Antibody mutations against citrate lyase acyl carrier protein 2

The site on citrate lyase acyl carrier protein 2, from Enterobacteriaceae, posed a problem of mixed chemistry. Its strands displayed leucine and methionine among arginines and acidic residues, so an antibody Fv had to cover nonpolar surface while accommodating charges of both signs. Every structure and binding outcome described here was predicted by computation, and none was measured.

Target sequence: MKIIKDALAGTLESSDVMIRIGPSSEPGIRLELESLVKQQFGAAIEQVVRETLAKLGVERALVSVDDKGALECILRARVQAAALRAAEQTEIQWSAL

Starting Fv: VH: QVQLVQSGAEVKKPGSSVKVSCKASGGSISIGAISWVRQAPGQGLEWMGWIVPSYGAINYAQKFQGRVIITADESSNTAYMELNSLKSEDTAVYYCAKELNNDDDDYTFSFGGDLSIWGQGTMVTVSS VL: DIVLTQTPLSLPVSLGDQASISCRSSQSNSEFSWSNPLHWYLQKPGQSPKLLIYKTSNRFSGVPDRFSGSGSGTDFTLKISRVEAEDLGVYFCSQFKFTTSITFGAGTKLELK

Here is the predicted structure of the unmutated complex.
Amino acid sequence: MKIIKDALAGTLESSDVMIRIGPSSEPGIRLELESLVKQQFGAAIEQVVRETLAKLGVERALVSVDDKGALECILRARVQAAALRAAEQTEIQWSAL
Amino acid sequence: QVQLVQSGAEVKKPGSSVKVSCKASGGSISIGAISWVRQAPGQGLEWMGWIVPSYGAINYAQKFQGRVIITADESSNTAYMELNSLKSEDTAVYYCAKELNNDDDDYTFSFGGDLSIWGQGTMVTVSS
Amino acid sequence: DIVLTQTPLSLPVSLGDQASISCRSSQSNSEFSWSNPLHWYLQKPGQSPKLLIYKTSNRFSGVPDRFSGSGSGTDFTLKISRVEAEDLGVYFCSQFKFTTSITFGAGTKLELK
């Protein structure tokens, strides 16, 4: 899956997360994270983001995460939605969840 | 093109409240971020807060937290800024401003804080 | 919060001069173009601010090519290659912190000598 444009998913409401994904000129996933629980869960949040993108076959992207205490399932769903929008995909790959 | 038209000038007493309206035409108020920015006479620009109605998101500058309420009404295509407990230091021109949205849906807009569309401003004078 | 320091605060010029306005940010520019992008506005007397340059160097629609923006890290510059009468007014830099806040510089008044 190739990221070809900037896209957003999620909200800034309590217990949600906002994800922004855009194209990168360099290989790999570049990640910026803000979280209400960054000290305790920042590494876990980052791992979920990277795993989700890896399952979708995203090899290069810029990713910003603004977490307001989202559950892991919400975080995965928002990452998937943002990636699909940024790749202009309309079909959900349920096996990659 | 999207245009923003604000409500008229107001004169207020200290301790009262003001609610300024910002009506959009040529586009939806609910798509993208809308910011409120004020300018005291002879002074610079001061950001007060933003709302993203389609994302259900609001954030206020810390200076105004607890005194400012920003809302949007999609049915009237209008955003509002209410400032409570007015002081003489709140005498300013109040602007609403927003980014242009791209041709894609609201999920692909730039959220970059580049305020390309400004209302005409609303003078609020706070005097005893 | 981001703090923006503009210099100079006042810039007297003659028509036809080159002009250069500096904006220094208290926070380093992100690797990502969207995380803390920097913008420039012109406010003419009695008018609302108008966007000139967005994301450091992109001219907004209708802005003459005599305006250019540059910079990286914490240091940003707006240049006007030949000042015209319609360019007089107050210039503000602005920086967005993704999903959080917008900050404005104190402004630079471009005025005739």

Antibody residues are marked HC (heavy chain) or LC (light chain) and numbered sequentially along each chain; unmarked residues belong to the target. Initially, HC Tyr55, HC Phe109, HC Phe111 and LC Phe98 surrounded Leu8, while LC Phe32 and LC Trp34 lay against Leu62. This design was the first reference, meaning the best so far, from which each mutant was made and against which it was judged.

LC S35Y+T99V weakened the modelled interaction. LC Ser35 had hydrogen-bonded to Glu32, and LC Thr99 to Asp66. Valine lacks the hydroxyl and tyrosine holds its own much farther out, so both bonds may have suffered, but the mutant could not be placed reliably.

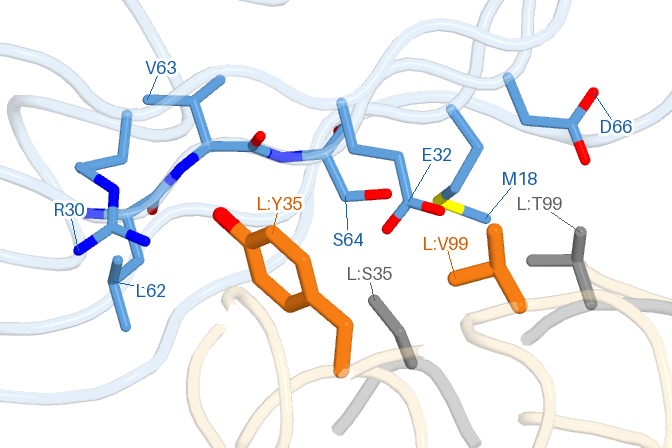
LC S35Y+T99V near Glu32 and Asp66, with old side chains gray, new ones orange and target residues blue. Dashes in these pictures mark polar contacts in a single prediction; a bond that most other predictions lack is treated as absent in the text.

HC F111L + LC S33Y+S35N strengthened the modelled interaction and became the reference. Where serine had made no steady contact, LC Tyr33 hydrogen-bonded to Asp6 and rested against Leu62, a plausible source of the gain. LC Asn35 preserved the bond to Glu32, and HC Leu111 kept a backbone bond to Arg20 while leaving Leu8. The pose also shifted: among other changes, HC Asn59 replaced HC Trp50 on Leu12, and HC Tyr107 lost its backbone bond to Leu8. No single mutation could be credited.

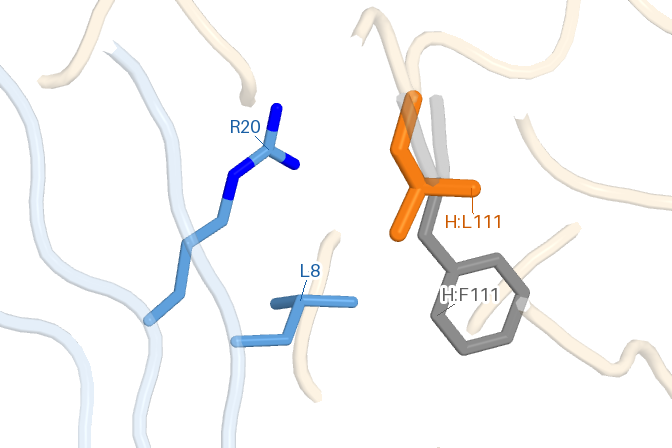
HC F111L beside Leu8 and Arg20.

HC L111Y + LC F32N was expected to hurt badly, and gave no dependable pose. LC Phe32 had covered Arg30, Leu31, Glu32, Leu62 and Val63, a patch probably too broad for a small polar amide. Tyrosine might also have disturbed the backbone bond from HC 111 to Arg20.

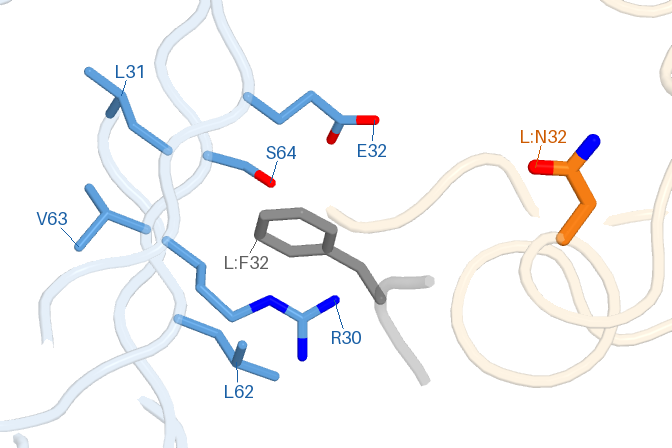
LC F32N laid onto the reference pose near Arg30, Glu32 and Leu62.

With HC N59M + LC F98Q, the modelled interaction became much weaker. LC Phe98 had sat among Leu8, Met18, Arg20 and Ser64, and HC Asn59 against Leu12. The new arrangement was uncertain, but glutamine seemed a poor substitute for a ring between nonpolar side chains.

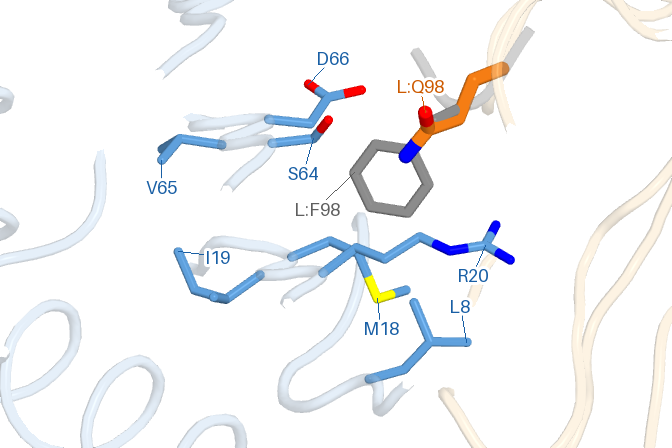
LC F98Q among Leu8, Met18, Arg20 and Ser64.

HC N59F + LC F98S also greatly weakened predicted binding, leaving no trustworthy placement. Serine presumably could not span Leu8 and Met18, and a ring at the position that had touched Leu12 did not rescue the mutant.

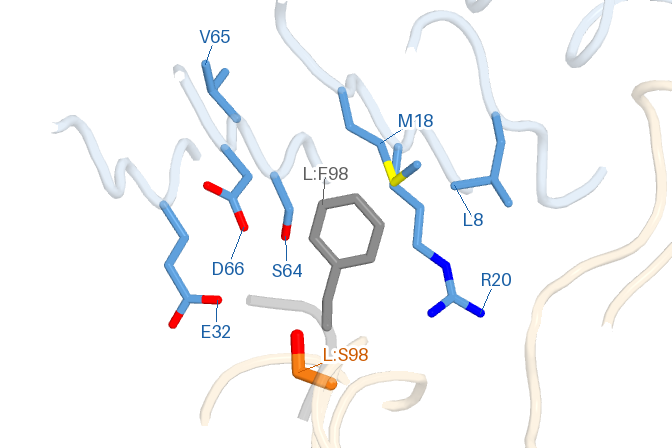
LC F98S with Leu8, Met18, Arg20 and Asp66.

HC Y55E + LC E31D+Y33L made the modelled interaction far weaker. HC Glu55 gained a salt bridge to Arg85 but gave up tyrosine's packing against Ala7 and Leu8. The shorter LC Asp31 lost the salt bridge to Arg30. LC Leu33 abandoned Asp6 and Leu62 for Arg30, Leu31 and Glu32, while LC Phe32 lost much of its patch. One new ion pair apparently could not repay these losses.

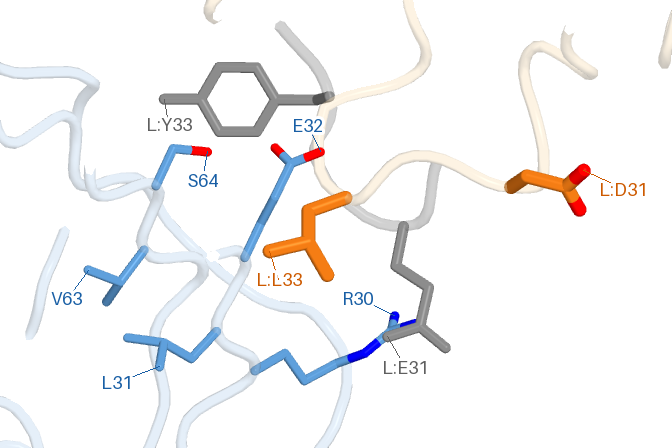
LC E31D+Y33L near Arg30, Leu31 and Glu32, with the reference laid onto the mutant pose.

HC I58L+F109W+L111F was expected to hurt. HC Phe111 regained Leu8, but HC Trp109 only grazed it, whereas phenylalanine there had packed against both Asp6 and Leu8. Two larger neighbours may have crowded each other. HC Leu58 lost marginal contacts with Leu12 and Met18, and HC Tyr55 left Arg85.

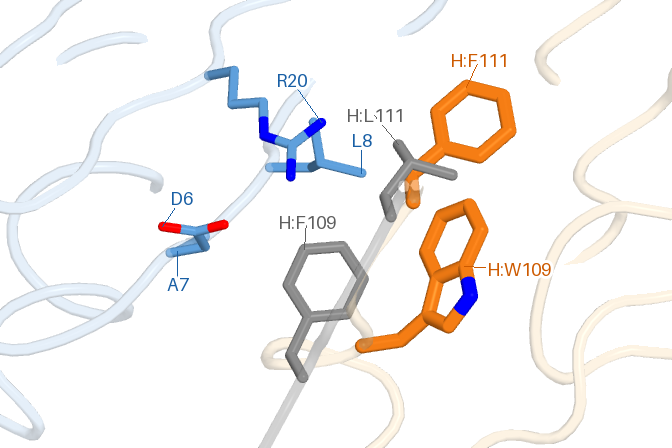
HC F109W+L111F beside Asp6, Leu8 and Arg20.

HC G56D+F109L was expected to help, and both mutations were carried forward. HC Leu109 retained the packing against Asp6 and Leu8, suggesting that a ring was unnecessary there, and HC Tyr107 picked up Lys5. HC Asp56 made no steady contact, where glycine had brushed Thr11. These small differences did not clearly explain the gain.

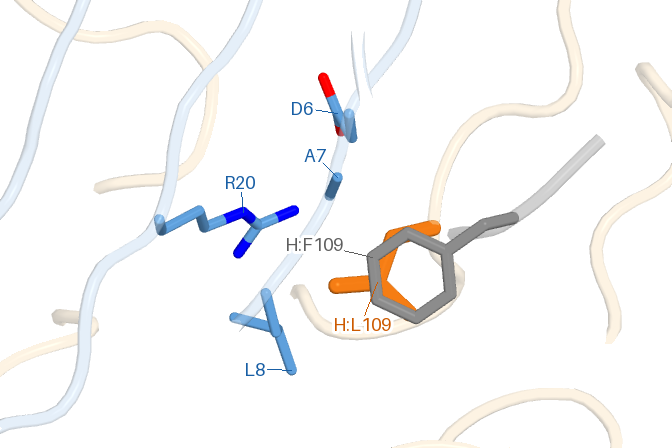
HC F109L beside Asp6, Ala7 and Leu8.

LC F32Y+Y33R sharply weakened the modelled interaction. LC Tyr32 held only Glu32 of the former patch, and LC Arg33 lost both Asp6 and Leu62. A positive charge thus did not guarantee pairing with the nearby acid. LC Trp34 also lost a hydrogen bond to Ser64, suggesting a wider disturbance of the loop.

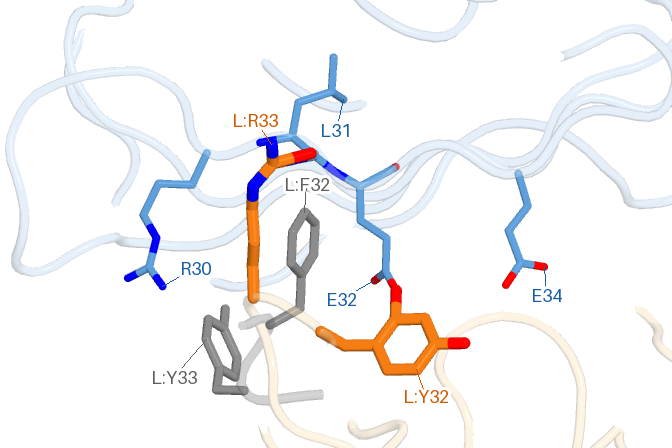
LC F32Y+Y33R near Arg30, Glu32 and Glu34, with the reference laid onto the mutant pose.

For LC W34D+F98L, predicted binding was far weaker and the pose unresolved. LC Trp34 had stretched across Arg20, Ile21, Gly22 and Leu62 while hydrogen-bonding to Ser64. Aspartate offers neither that surface nor a side-chain donor, and leucine may have filled the LC Phe98 site less completely.

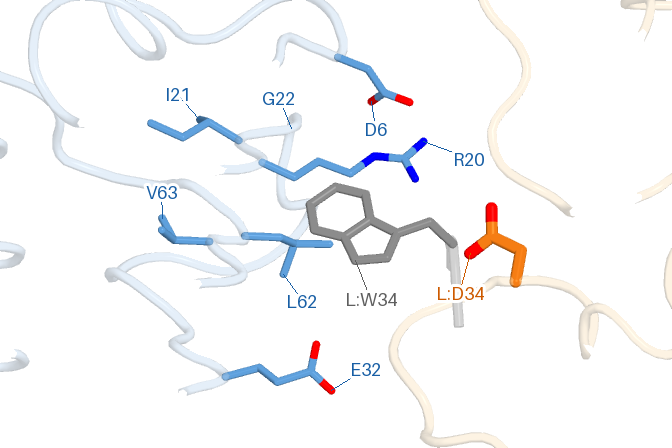
LC W34D laid onto the reference pose near Arg20, Gly22 and Leu62.

LC F32W+N35Y was expected to hurt severely. Both mutations added bulk, one at the patch around Leu62 and one where asparagine had hydrogen-bonded to Glu32. Crowding was plausible, although no reliable structure emerged to show it.

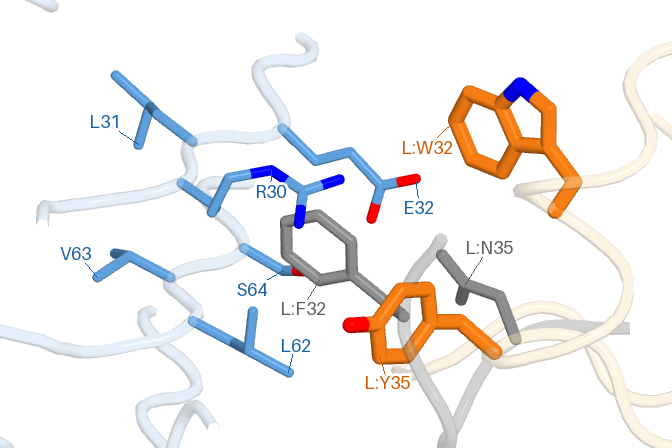
LC F32W+N35Y laid onto the reference pose near Arg30, Glu32 and Leu62.

HC D106Y + LC F98S left the modelled interaction much weaker. LC Ser98 lost Leu8 and Met18 and only skimmed Arg20 and Ser64, supporting the earlier inference that a large side chain was needed. HC Tyr106 brushed Ile4 and Lys5, where aspartate had no steady partner. Some packing appeared elsewhere, but LC Glu31 also came close to the like-charged Glu32.

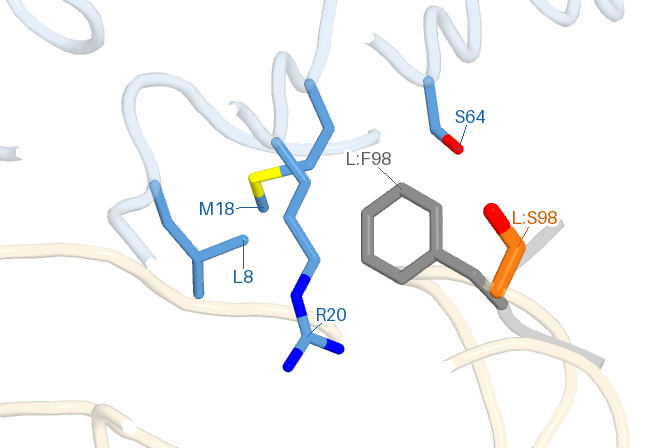
LC F98S among Leu8, Met18, Arg20 and Ser64.

HC L109K+L111R cut predicted binding steeply, with no convincing pose. The leucines had supplied packing against Asp6 and Leu8 and a backbone bond to Arg20. Positive charges probably suited neither the nonpolar Leu8 nor the positive Arg20.

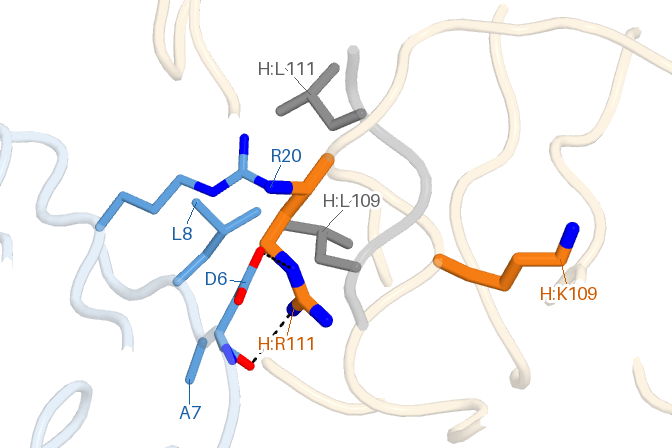
HC L109K+L111R beside Asp6, Leu8 and Arg20.

After HC A57R + LC N29D+F32M, the modelled interaction was far weaker and its geometry uncertain. HC Ala57 had lain against Met18, where arginine may have been too large, and flexible methionine may not have reproduced the flat face of LC Phe32. LC Asn29 had no steady contact to lose.

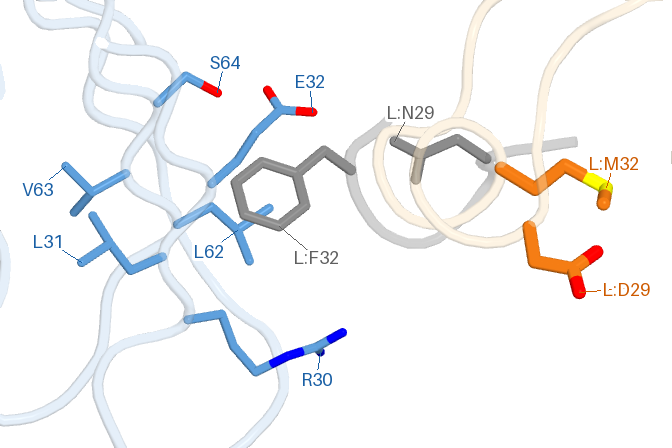
LC N29D+F32M laid onto the reference pose near Arg30, Leu31 and Leu62.

HC Y107D + LC T56I gave a stronger modelled interaction and became the reference. Tyrosine had simply rested against Lys5, whereas HC Asp107 formed a salt bridge with it, apparently outweighing the like charge of nearby Glu88. LC 56 had no steady target contact before or after, so the bridge was the likelier cause, though it was not tested alone.

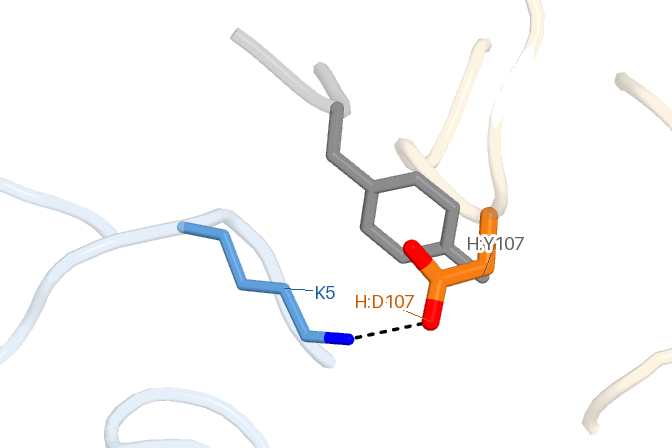
HC Y107D beside Lys5, with the reference laid onto the mutant pose.

This last mutant was the best overall, carrying HC G56D+Y107D+F109L+F111L and LC S33Y+S35N+T56I. Its interface was predicted with confidence, and its modelled interaction was far stronger than that of the starting design.

Final Fv: VH: QVQLVQSGAEVKKPGSSVKVSCKASGGSISIGAISWVRQAPGQGLEWMGWIVPSYDAINYAQKFQGRVIITADESSNTAYMELNSLKSEDTAVYYCAKELNNDDDDDTLSLGGDLSIWGQGTMVTVSS VL: DIVLTQTPLSLPVSLGDQASISCRSSQSNSEFYWNNPLHWYLQKPGQSPKLLIYKISNRFSGVPDRFSGSGSGTDFTLKISRVEAEDLGVYFCSQFKFTTSITFGAGTKLELK

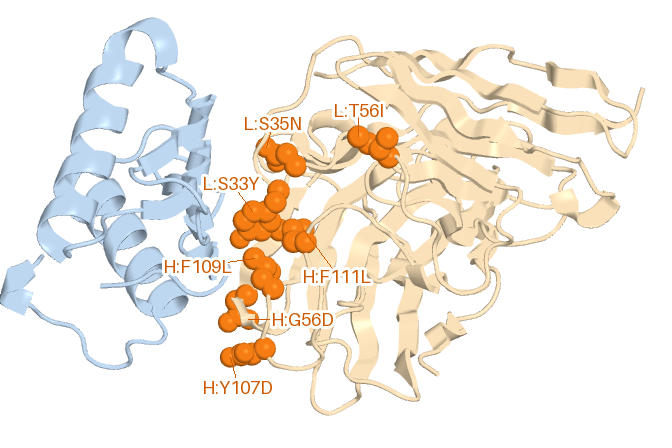
The final complex, with the target pale blue, the antibody pale orange and side chains that differ from the start as orange spheres.

Because mutations always came in groups, preferences at single positions remained inferences. The predictions favored an aromatic core: LC Phe32 across Arg30 to Glu32 and Leu62, LC Tyr33 bonded to Asp6, LC Trp34 between Arg20 and Ser64, and LC Phe98 on Leu8 and Met18. Around it they favored a small hydrogen-bonding residue at LC 35 for Glu32, HC Tyr55 and HC Leu109 against Leu8, leucine at HC 111 with its backbone bond to Arg20, and an acid at HC 107 facing Lys5. They argued against replacing the core rings, even with other aromatics, against bulk at LC 35, against larger or positive side chains at HC 109 and HC 111, and against trading broad packing for a lone salt bridge.